The target is a DUF488 family protein from the Terrabacteria group. The site is a patch of loops, neighboring helices and a little strand, rich in arginine and lysine, and the binder is an antibody Fv.

Target sequence: MTSTQVRVQRVYDTRRADGGARVLVDRVWPRGISKKDLHLDDWNSDVAPSSGLRKWYGHDPGKFAEFRRRYHAELREPNARQALERLLDQARDGVLVLLTATKDVEHSHAAVLADLLQR

Starting binder: VH: QVQLVQSGAEVKKPGSSVKVSCKASGYTSTNYYISWVRQAPGQGLEYLGIIDTESGSTNYNEKFKGRVTITADKSTSTAYMELSSLRSEDTAVYYCAREDYNDYDYPSDFDVWGQGTMVTVSS VL: DVVMTQSPLSLPVTLGQPASISCRSSQSLVDNDGDNQLYWFQQRPGQSPRRLIYKASNRDSGVPDRFSGSGSGTDFTLKISRVEAEDVGVYYCMQILEMRDTFGQGTKLEIK

Structure prediction before any mutation:
Amino acid sequence: MTSTQVRVQRVYDTRRADGGARVLVDRVWPRGISKKDLHLDDWNSDVAPSSGLRKWYGHDPGKFAEFRRRYHAELREPNARQALERLLDQARDGVLVLLTATKDVEHSHAAVLADLLQR
Amino acid sequence: QVQLVQSGAEVKKPGSSVKVSCKASGYTSTNYYISWVRQAPGQGLEYLGIIDTESGSTNYNEKFKGRVTITADKSTSTAYMELSSLRSEDTAVYYCAREDYNDYDYPSDFDVWGQGTMVTVSS
Amino acid sequence: DVVMTQSPLSLPVTLGQPASISCRSSQSLVDNDGDNQLYWFQQRPGQSPRRLIYKASNRDSGVPDRFSGSGSGTDFTLKISRVEAEDVGVYYCMQILEMRDTFGQGTKLEIK
Repeated sequence: MTSTQVRVQRVYDTRRADGGARVLVDRVWPRGISKKDLHLDDWNSDVAPSSGLRKWYGHDPGKFAEFRRRYHAELREPNARQALERLLDQARDGVLVLLTATKDVEHSHAAVLADLLQR
Repeated sequence: QVQLVQSGAEVKKPGSSVKVSCKASGYTSTNYYISWVRQAPGQGLEYLGIIDTESGSTNYNEKFKGRVTITADKSTSTAYMELSSLRSEDTAVYYCAREDYNDYDYPSDFDVWGQGTMVTVSS
Repeated sequence: DVVMTQSPLSLPVTLGQPASISCRSSQSLVDNDGDNQLYWFQQRPGQSPRRLIYKASNRDSGVPDRFSGSGSGTDFTLKISRVEAEDVGVYYCMQILEMRDTFGQGTKLEIK
């Protein structure tokens, strides 16, 4: 019996996770890549942080704790909450791979989502 | 300042391969994306593919999949584009261009270009 | 694929006069942030392309204020308010929305 496993992977990483649903969680489409090349099961753009939050964050690891707090607040808004529930539904059937173009995966919104989805 | 310096012009016969180099200098970060674009005489610009210089991960324009190979050598800060089974239609200037790792903001796309490498394919 | 169509393809202009270049896409370039993913490049004779405008209307650092971009959705315009000799070259629009980058055919700007 498999439990829910949530993994985060960059869209440019050629190494693929074995099986599972592959969901893009960025608000905008990754540069220079087609849907065929990405092998995507879903594009859940509504779960992504707002443009304003992303610009403020600038992917500065020193801001990650505050980014996480602000992103949690955004995820309580109705549209983002519905999008998060869709991710929970997709995770029920085994492995869920969250895809992002973000370079620093460990300090990304996708890492925040993975933590939330594990509990 | 940030520069991309490409290898010199090449004259090739149909059916052969060409490998163009793109050396980066002046970067404060050692990790970035390098994209490749070509321009046939009198024609527009055409995207070939991209490489993440840190991981070596690549993605190619489907039109060129099977013929194009993009690689990078972190120790020399050099990216390479190899195009095989050359035809006369492949005659073009080949450019490399840098994309910052700040890819989620998009304003940095194609902000630094190499000088171009002319590849002529003739019998 | 998204088709990018520029007009005119050749643009002779008298020094000091305005110039206008049109770019039309086969589908909307508005992304999920509401930004137009349309870019303008200048390629001077013998040189590599240089970015002028990003996201339809934002001028890059170091680009003279006589250059401006406008438009939304599928119709975009690059304007040069007063053409100078250094503006000679080919101008390209480019899109990067969801698909492989595609470029317009280019507009060759020449001084009469």

None of these binders has been made or tested, so all structures and outcomes are predictions. Binder residues are marked heavy or light and numbered sequentially along each chain. Each mutant is compared with the parent sequence, the best design up to that point.

## Light N32D

Problem: Light N32, in CDR-L1, lies against target R27 and hydrogen-bonds to its backbone. Suppose someone swaps in aspartate. Would that be an upgrade for binding?

Solution: No, it is predicted to be a large downgrade, with no reliable placement on the target. Aspartate keeps the shape but cannot donate a hydrogen bond, which may be what this spot needs.

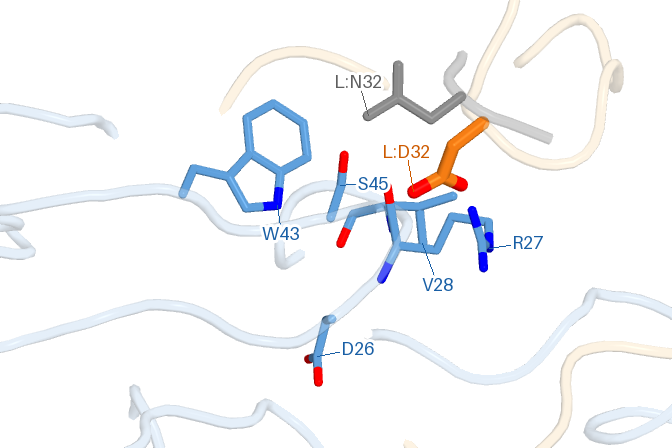
Light N32D is overlaid on the parent pose near target R27, W43 and S45, with the old side chain gray, the new one orange and target residues blue. Here and below, any dashes link polar atoms that lie close in one sampled model; the text follows the consensus of the predictions, so the two can differ.

## Heavy I50Y

Problem: Heavy I50, in CDR-H2, only grazes target R31. Does I50Y leave binding intact?

Solution: No, it severely impairs predicted binding, and no dependable pose emerges. The larger, rigid ring may not fit beside target R31.

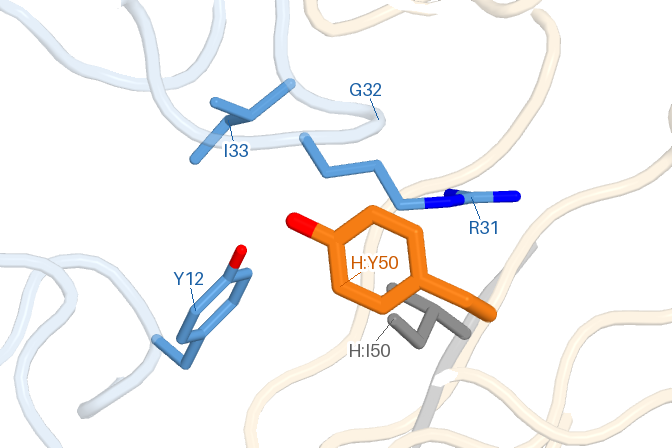
Heavy I50Y is overlaid on the parent pose near target Y12, R31, G32 and I33.

## Light N32W

Problem: Light N32W puts a bulky ring where the amide meets the backbone of target R27. Could it weaken the interaction?

Solution: Yes, it is expected to weaken it greatly. The complex becomes uncertain, plausibly because tryptophan cannot reproduce the compact amide's hydrogen bonding.

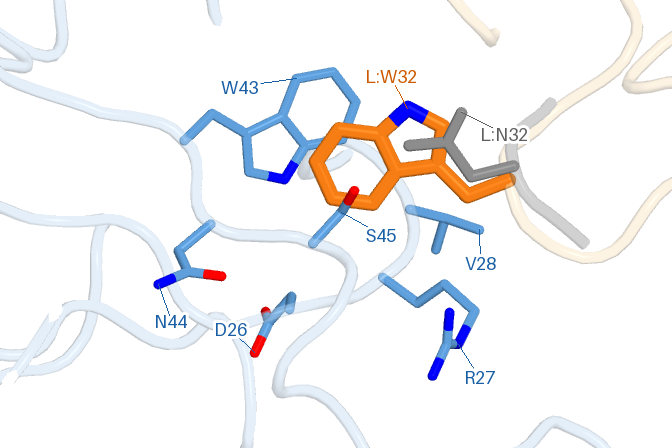
Light N32W is overlaid on the parent pose near target R27, V28, W43 and S45.

## Heavy D52L

Problem: Heavy D52, in CDR-H2, forms a salt bridge with target R10. Would swapping in leucine be an upgrade?

Solution: Yes, a predicted upgrade, and D52L joins the parent sequence. Leucine and heavy Y101 now rest on target Y12, and heavy Y101 also hydrogen-bonds to the backbone of target A101. Heavy Y33 moves its packing from target Y12 to R31, which loses its salt bridge with heavy D109. Covering the target's aromatic ring appears to outweigh the lost charge pairs.

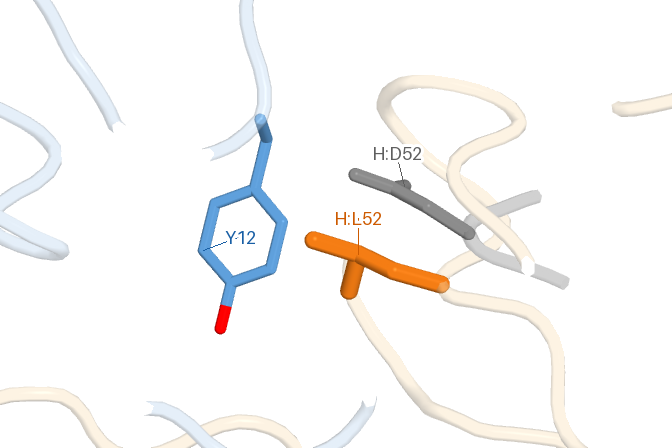
Heavy D52L is shown beside target Y12, with the old binder overlaid on the new pose.

## Light N32S

Problem: Light N32 now hydrogen-bonds to target S45 as well as the R27 backbone. Does N32S leave binding intact?

Solution: No, modelled binding falls sharply, leaving no trustworthy pose. Serine is polar but probably too short to span both partners.

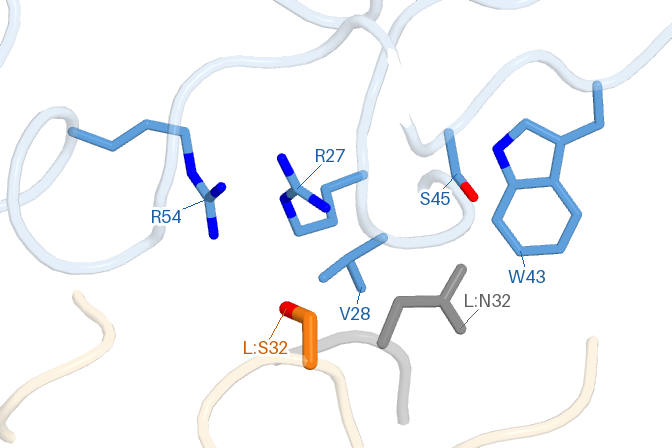
Light N32S is overlaid on the parent pose near target R27, W43 and S45.

## Heavy Y106N

Problem: Heavy Y106, in CDR-H3, hydrogen-bonds to target D26 and leans on target A101. Could Y106N weaken the interaction?

Solution: Yes, the prediction is much weaker binding, with no settled placement. The small amide may leave empty a space that a ring fills.

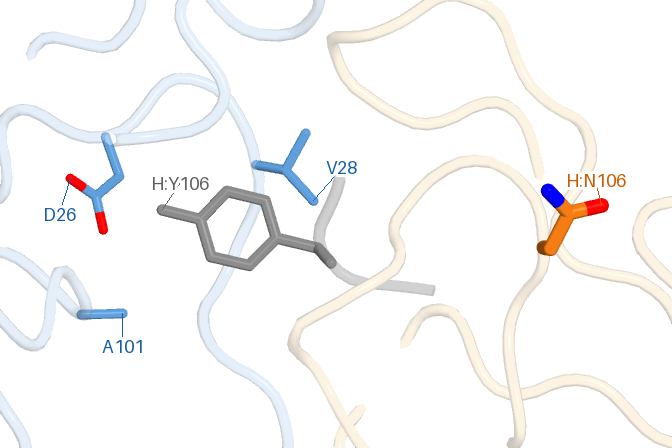
Heavy Y106N is overlaid on the parent pose near target D26, V28 and A101.

## Heavy Y33F

Problem: Heavy Y33, in CDR-H1, hydrogen-bonds to target Y12 and presses against target R31. Suppose Y33F removes its hydroxyl. Would that be an upgrade?

Solution: Yes, a large computed upgrade, and the swap is carried forward. Phenylalanine nestles against both target Y12 and R31. Light D31 gains contact with target V28, while heavy N59 loses its packing with target G32. The hydroxyl may cost more to bury than its hydrogen bond repays.

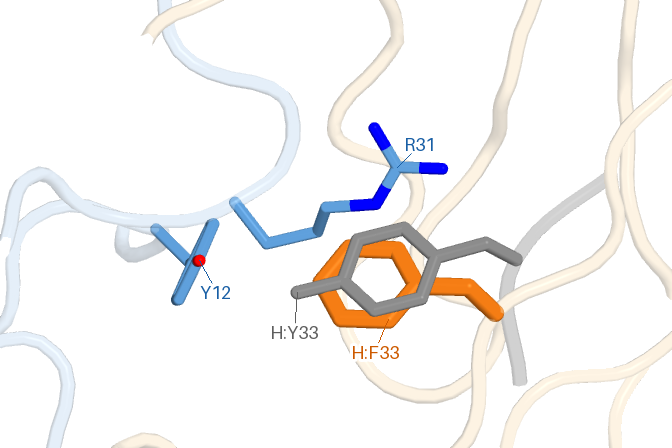
Heavy Y33F is shown with target Y12 and R31.

## Light N32L

Problem: Light N32 touches target R27 and W43 while bonding to target S45 and the R27 backbone. Does the similarly sized N32L leave binding intact?

Solution: No, it is predicted to impair binding. Leucine retains only the contact with target W43, and light D31 leaves target V28. Size without the amide's hydrogen bonds seems insufficient.

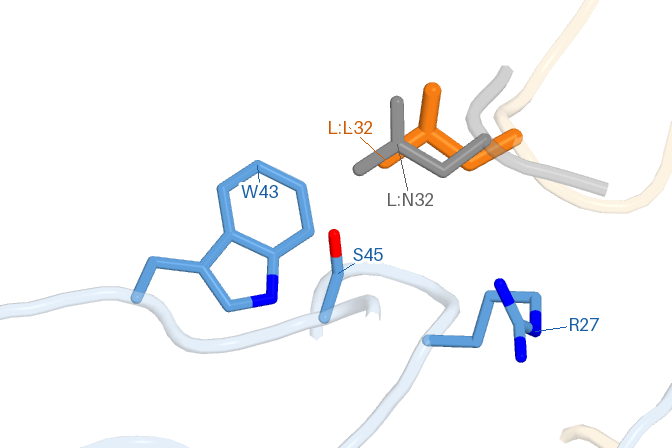
Light N32L is shown with target R27, W43 and S45.

## Light E98Q

Problem: Light E98, in CDR-L3, makes a salt bridge with target K35. Could the neutralizing swap E98Q weaken the interaction?

Solution: Unlikely; predicted binding stays similar, and the parent sequence stands. Glutamine makes no lasting target contact, suggesting that this bridge adds little, as is common where water competes for the charges.

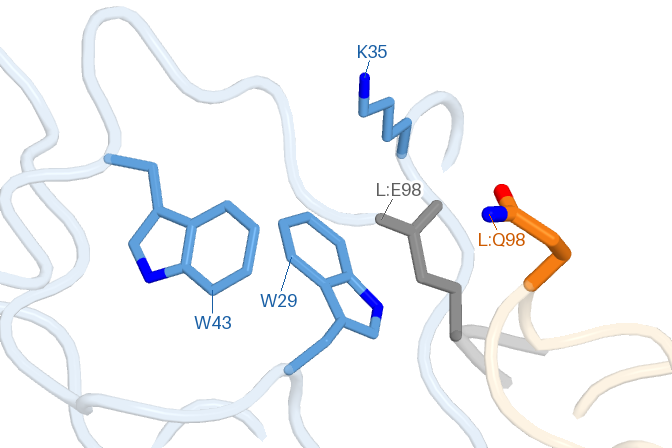
Light E98Q is shown with target W29, K35 and W43.

## Light D33Q

Problem: Light D33, in CDR-L1, sits against target V28 and forms a salt bridge with target R54. Would D33Q be an upgrade?

Solution: No, a predicted downgrade. Glutamine touches target R27 and V28 but offers R54 only a hydrogen bond. Heavy N59 meets target G32, and heavy K65 comes near the likewise positive target K36. The lost charge pair is the likely cost, perhaps compounded by that repulsion.

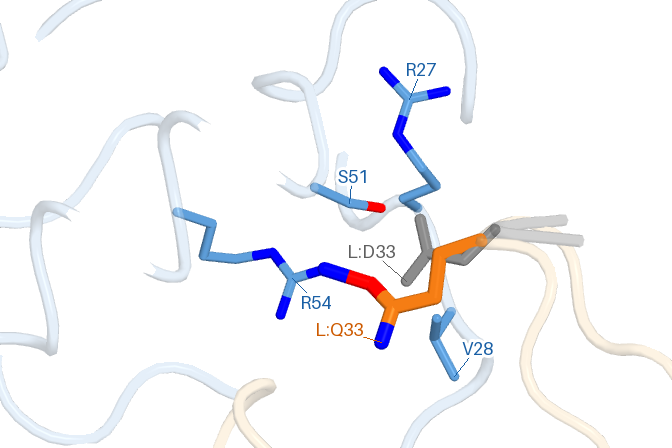
Light D33Q is shown with target R27, V28, S51 and R54.

## Heavy T58P

Problem: Heavy T58, in CDR-H2, just brushes target G32. Does T58P leave binding intact?

Solution: Yes, computed binding is essentially untouched, and the swap is not kept. Proline has no persistent target contact, though heavy N59 now meets target G32 and heavy Y106 meets target R31. The position seems peripheral.

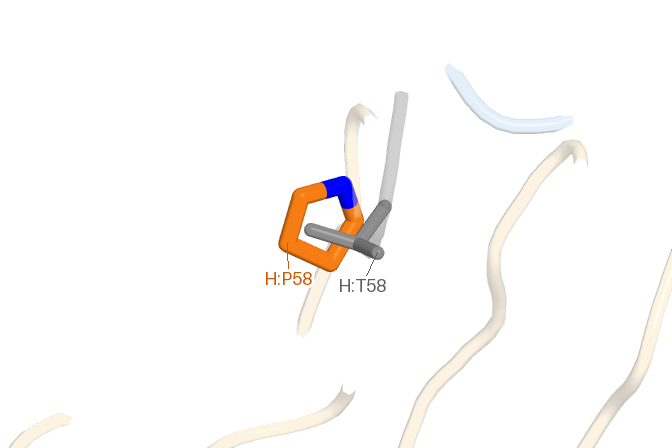
Heavy T58P is shown with no target residue close enough to draw.

## Heavy F33H

Problem: Heavy F33 lies against target Y12 and R31. Could F33H weaken the interaction?

Solution: Yes, it is predicted to weaken it greatly. Histidine keeps both contacts and adds a hydrogen bond to the target R31 backbone, but the pose shifts. Heavy L52 reaches target G32 and I33, and heavy E54 reaches target Y12. Meanwhile heavy I50, heavy Y104 and light N32 lose their packing with target R31, H59 and W43, respectively. As with tyrosine, a polar group on the ring seems a poorer match here.

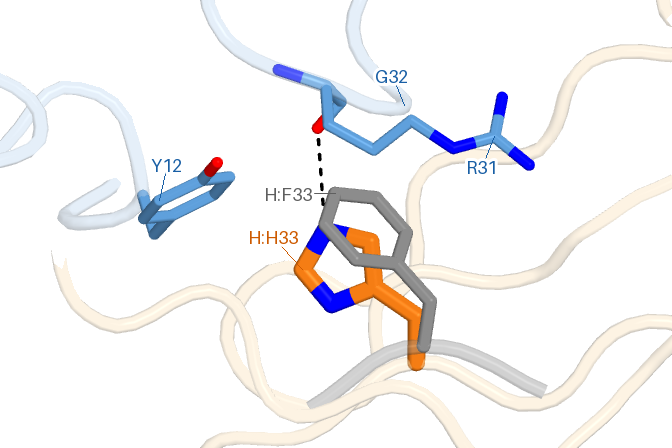
Heavy F33H is shown near target Y12, R31 and G32, with the old binder overlaid on the new pose.

## Heavy N59E

Problem: Heavy N59, in CDR-H2, skims target G32, S34 and D37. Suppose someone swaps in glutamate. Would that be an upgrade?

Solution: No, the prediction is more of a wash, so asparagine stays. Glutamate fits against target G32 and S34 and hydrogen-bonds to the S34 backbone, but repulsion from nearby target D37 may cancel the gain.

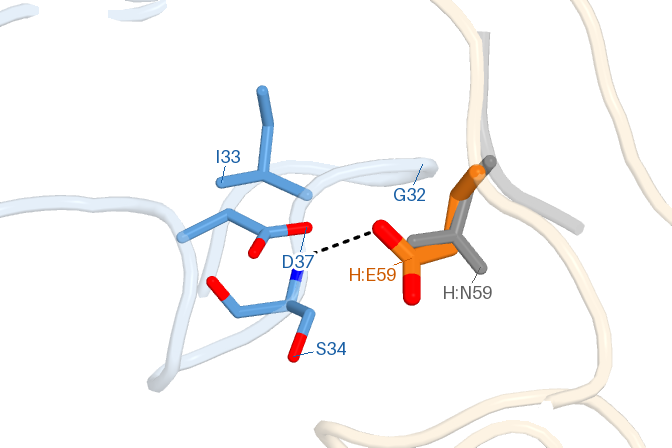
Heavy N59E is shown with target G32, I33, S34 and D37.

## Light R100P

Problem: Light R100, in CDR-L3, has no consistent contact with the target. Does R100P leave binding intact?

Solution: Yes, and it improves predicted binding, so it enters the parent sequence. Proline makes no stable contact either, so contacts do not explain the gain. It might stiffen the loop, or help by removing a positive charge near a basic site.

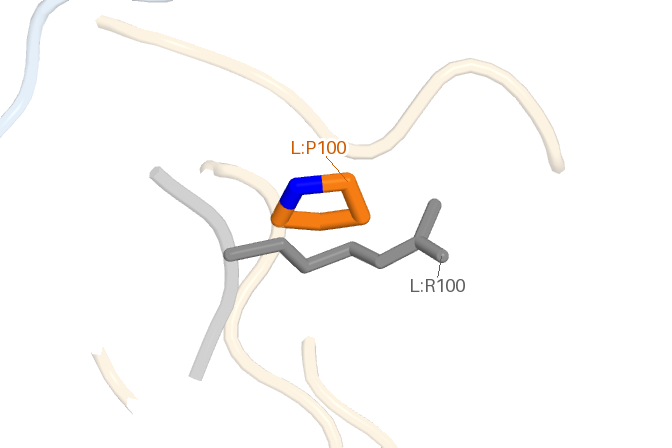
Light R100P is shown with no target residue within drawing range.

## Light M99E

Problem: Light M99, in CDR-L3, rests on target G32 and S34. Could M99E weaken the interaction?

Solution: Unlikely; it is expected to stay similar, and methionine remains. Glutamate preserves both contacts and adds a salt bridge to target R31, perhaps just repaying the cost of pulling its charge from water.

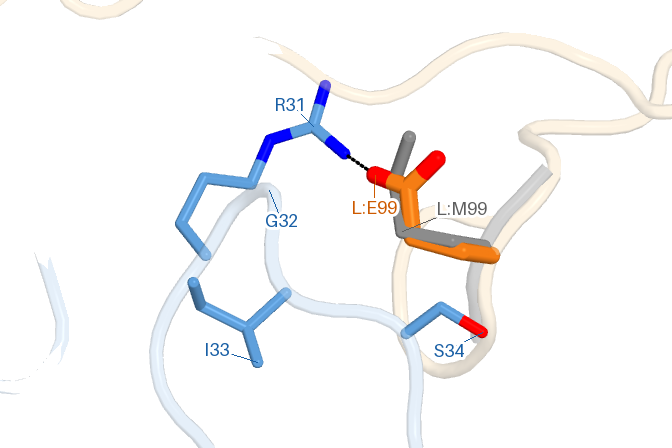
Light M99E is shown with target R31, G32, I33 and S34.

## Heavy Y106W

Problem: In the current parent sequence, heavy Y106 leans on target V28. Would Y106W be an upgrade?

Solution: No, it is a predicted wash, and tyrosine stays. Tryptophan holds no regular target contact, while heavy D103 gains hydrogen bonds to target H59 and T102. Given the result with asparagine, aromatic bulk may matter more than any particular contact, possibly by shaping CDR-H3.

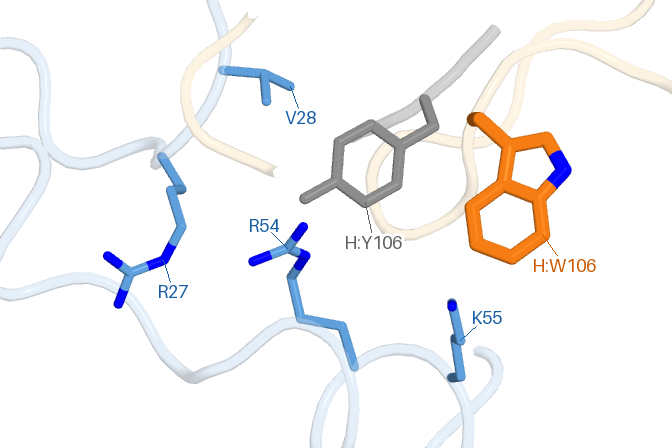
Heavy Y106W is shown with target R27, V28, R54 and K55.

## Light I96E

Problem: Light I96, in CDR-L3, touches target R31. Does I96E leave binding intact?

Solution: Yes, modelled binding hardly changes, and the swap is not kept. Glutamate retains the contact and adds a salt bridge to target R31, while heavy D103 hydrogen-bonds to target H59. Heavy E99 and light D101 already pair with that arginine, so another acid may be redundant.

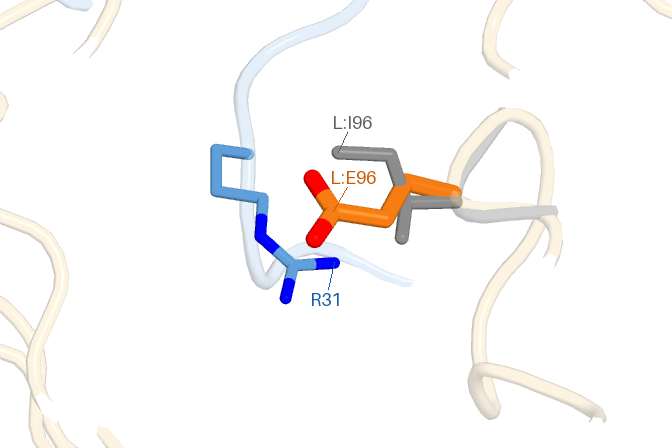
Light I96E is shown with target R31.

## What the target wants

The best design overall carries heavy Y33F/D52L and light R100P, and is predicted to bind far better than the starting binder.

Its sequence: VH: QVQLVQSGAEVKKPGSSVKVSCKASGYTSTNYFISWVRQAPGQGLEYLGIILTESGSTNYNEKFKGRVTITADKSTSTAYMELSSLRSEDTAVYYCAREDYNDYDYPSDFDVWGQGTMVTVSS VL: DVVMTQSPLSLPVTLGQPASISCRSSQSLVDNDGDNQLYWFQQRPGQSPRRLIYKASNRDSGVPDRFSGSGSGTDFTLKISRVEAEDVGVYYCMQILEMPDTFGQGTKLEIK

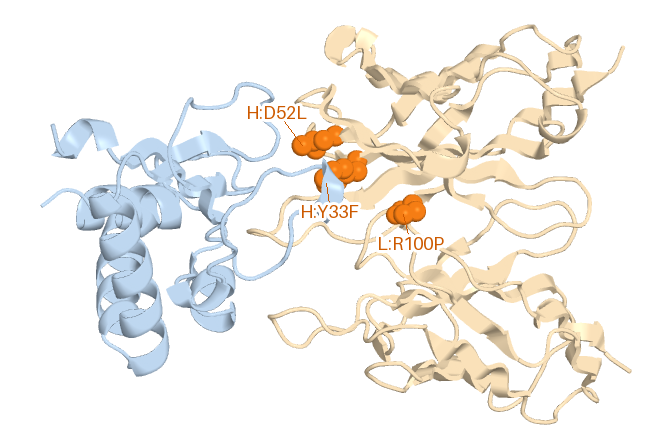
The whole final complex is shown with the target pale blue, the binder pale orange and side chains that differ from the start as orange spheres.

The predictions favor nonpolar cover for target Y12 and R31, with phenylalanine at heavy 33 and leucine at heavy 52. They favor asparagine at light 32, bonding to target S45 and the R27 backbone, and an acid at light 33 facing target R54. A large aromatic suits heavy 106, and proline suits light 100. In the final model, heavy E99 and light D101 pair with target R31, and heavy Y104 lies among target R54, H59, T102 and H109, though no swap tests these binder residues.

The predictions argue against replacing light N32, neutralizing light D33, or placing a polar ring at heavy 33, a bulky ring at heavy 50 or a small polar residue at heavy 106. Although the site is basic, extra acids at heavy 59, light 96 or light 99 bring no clear predicted gain.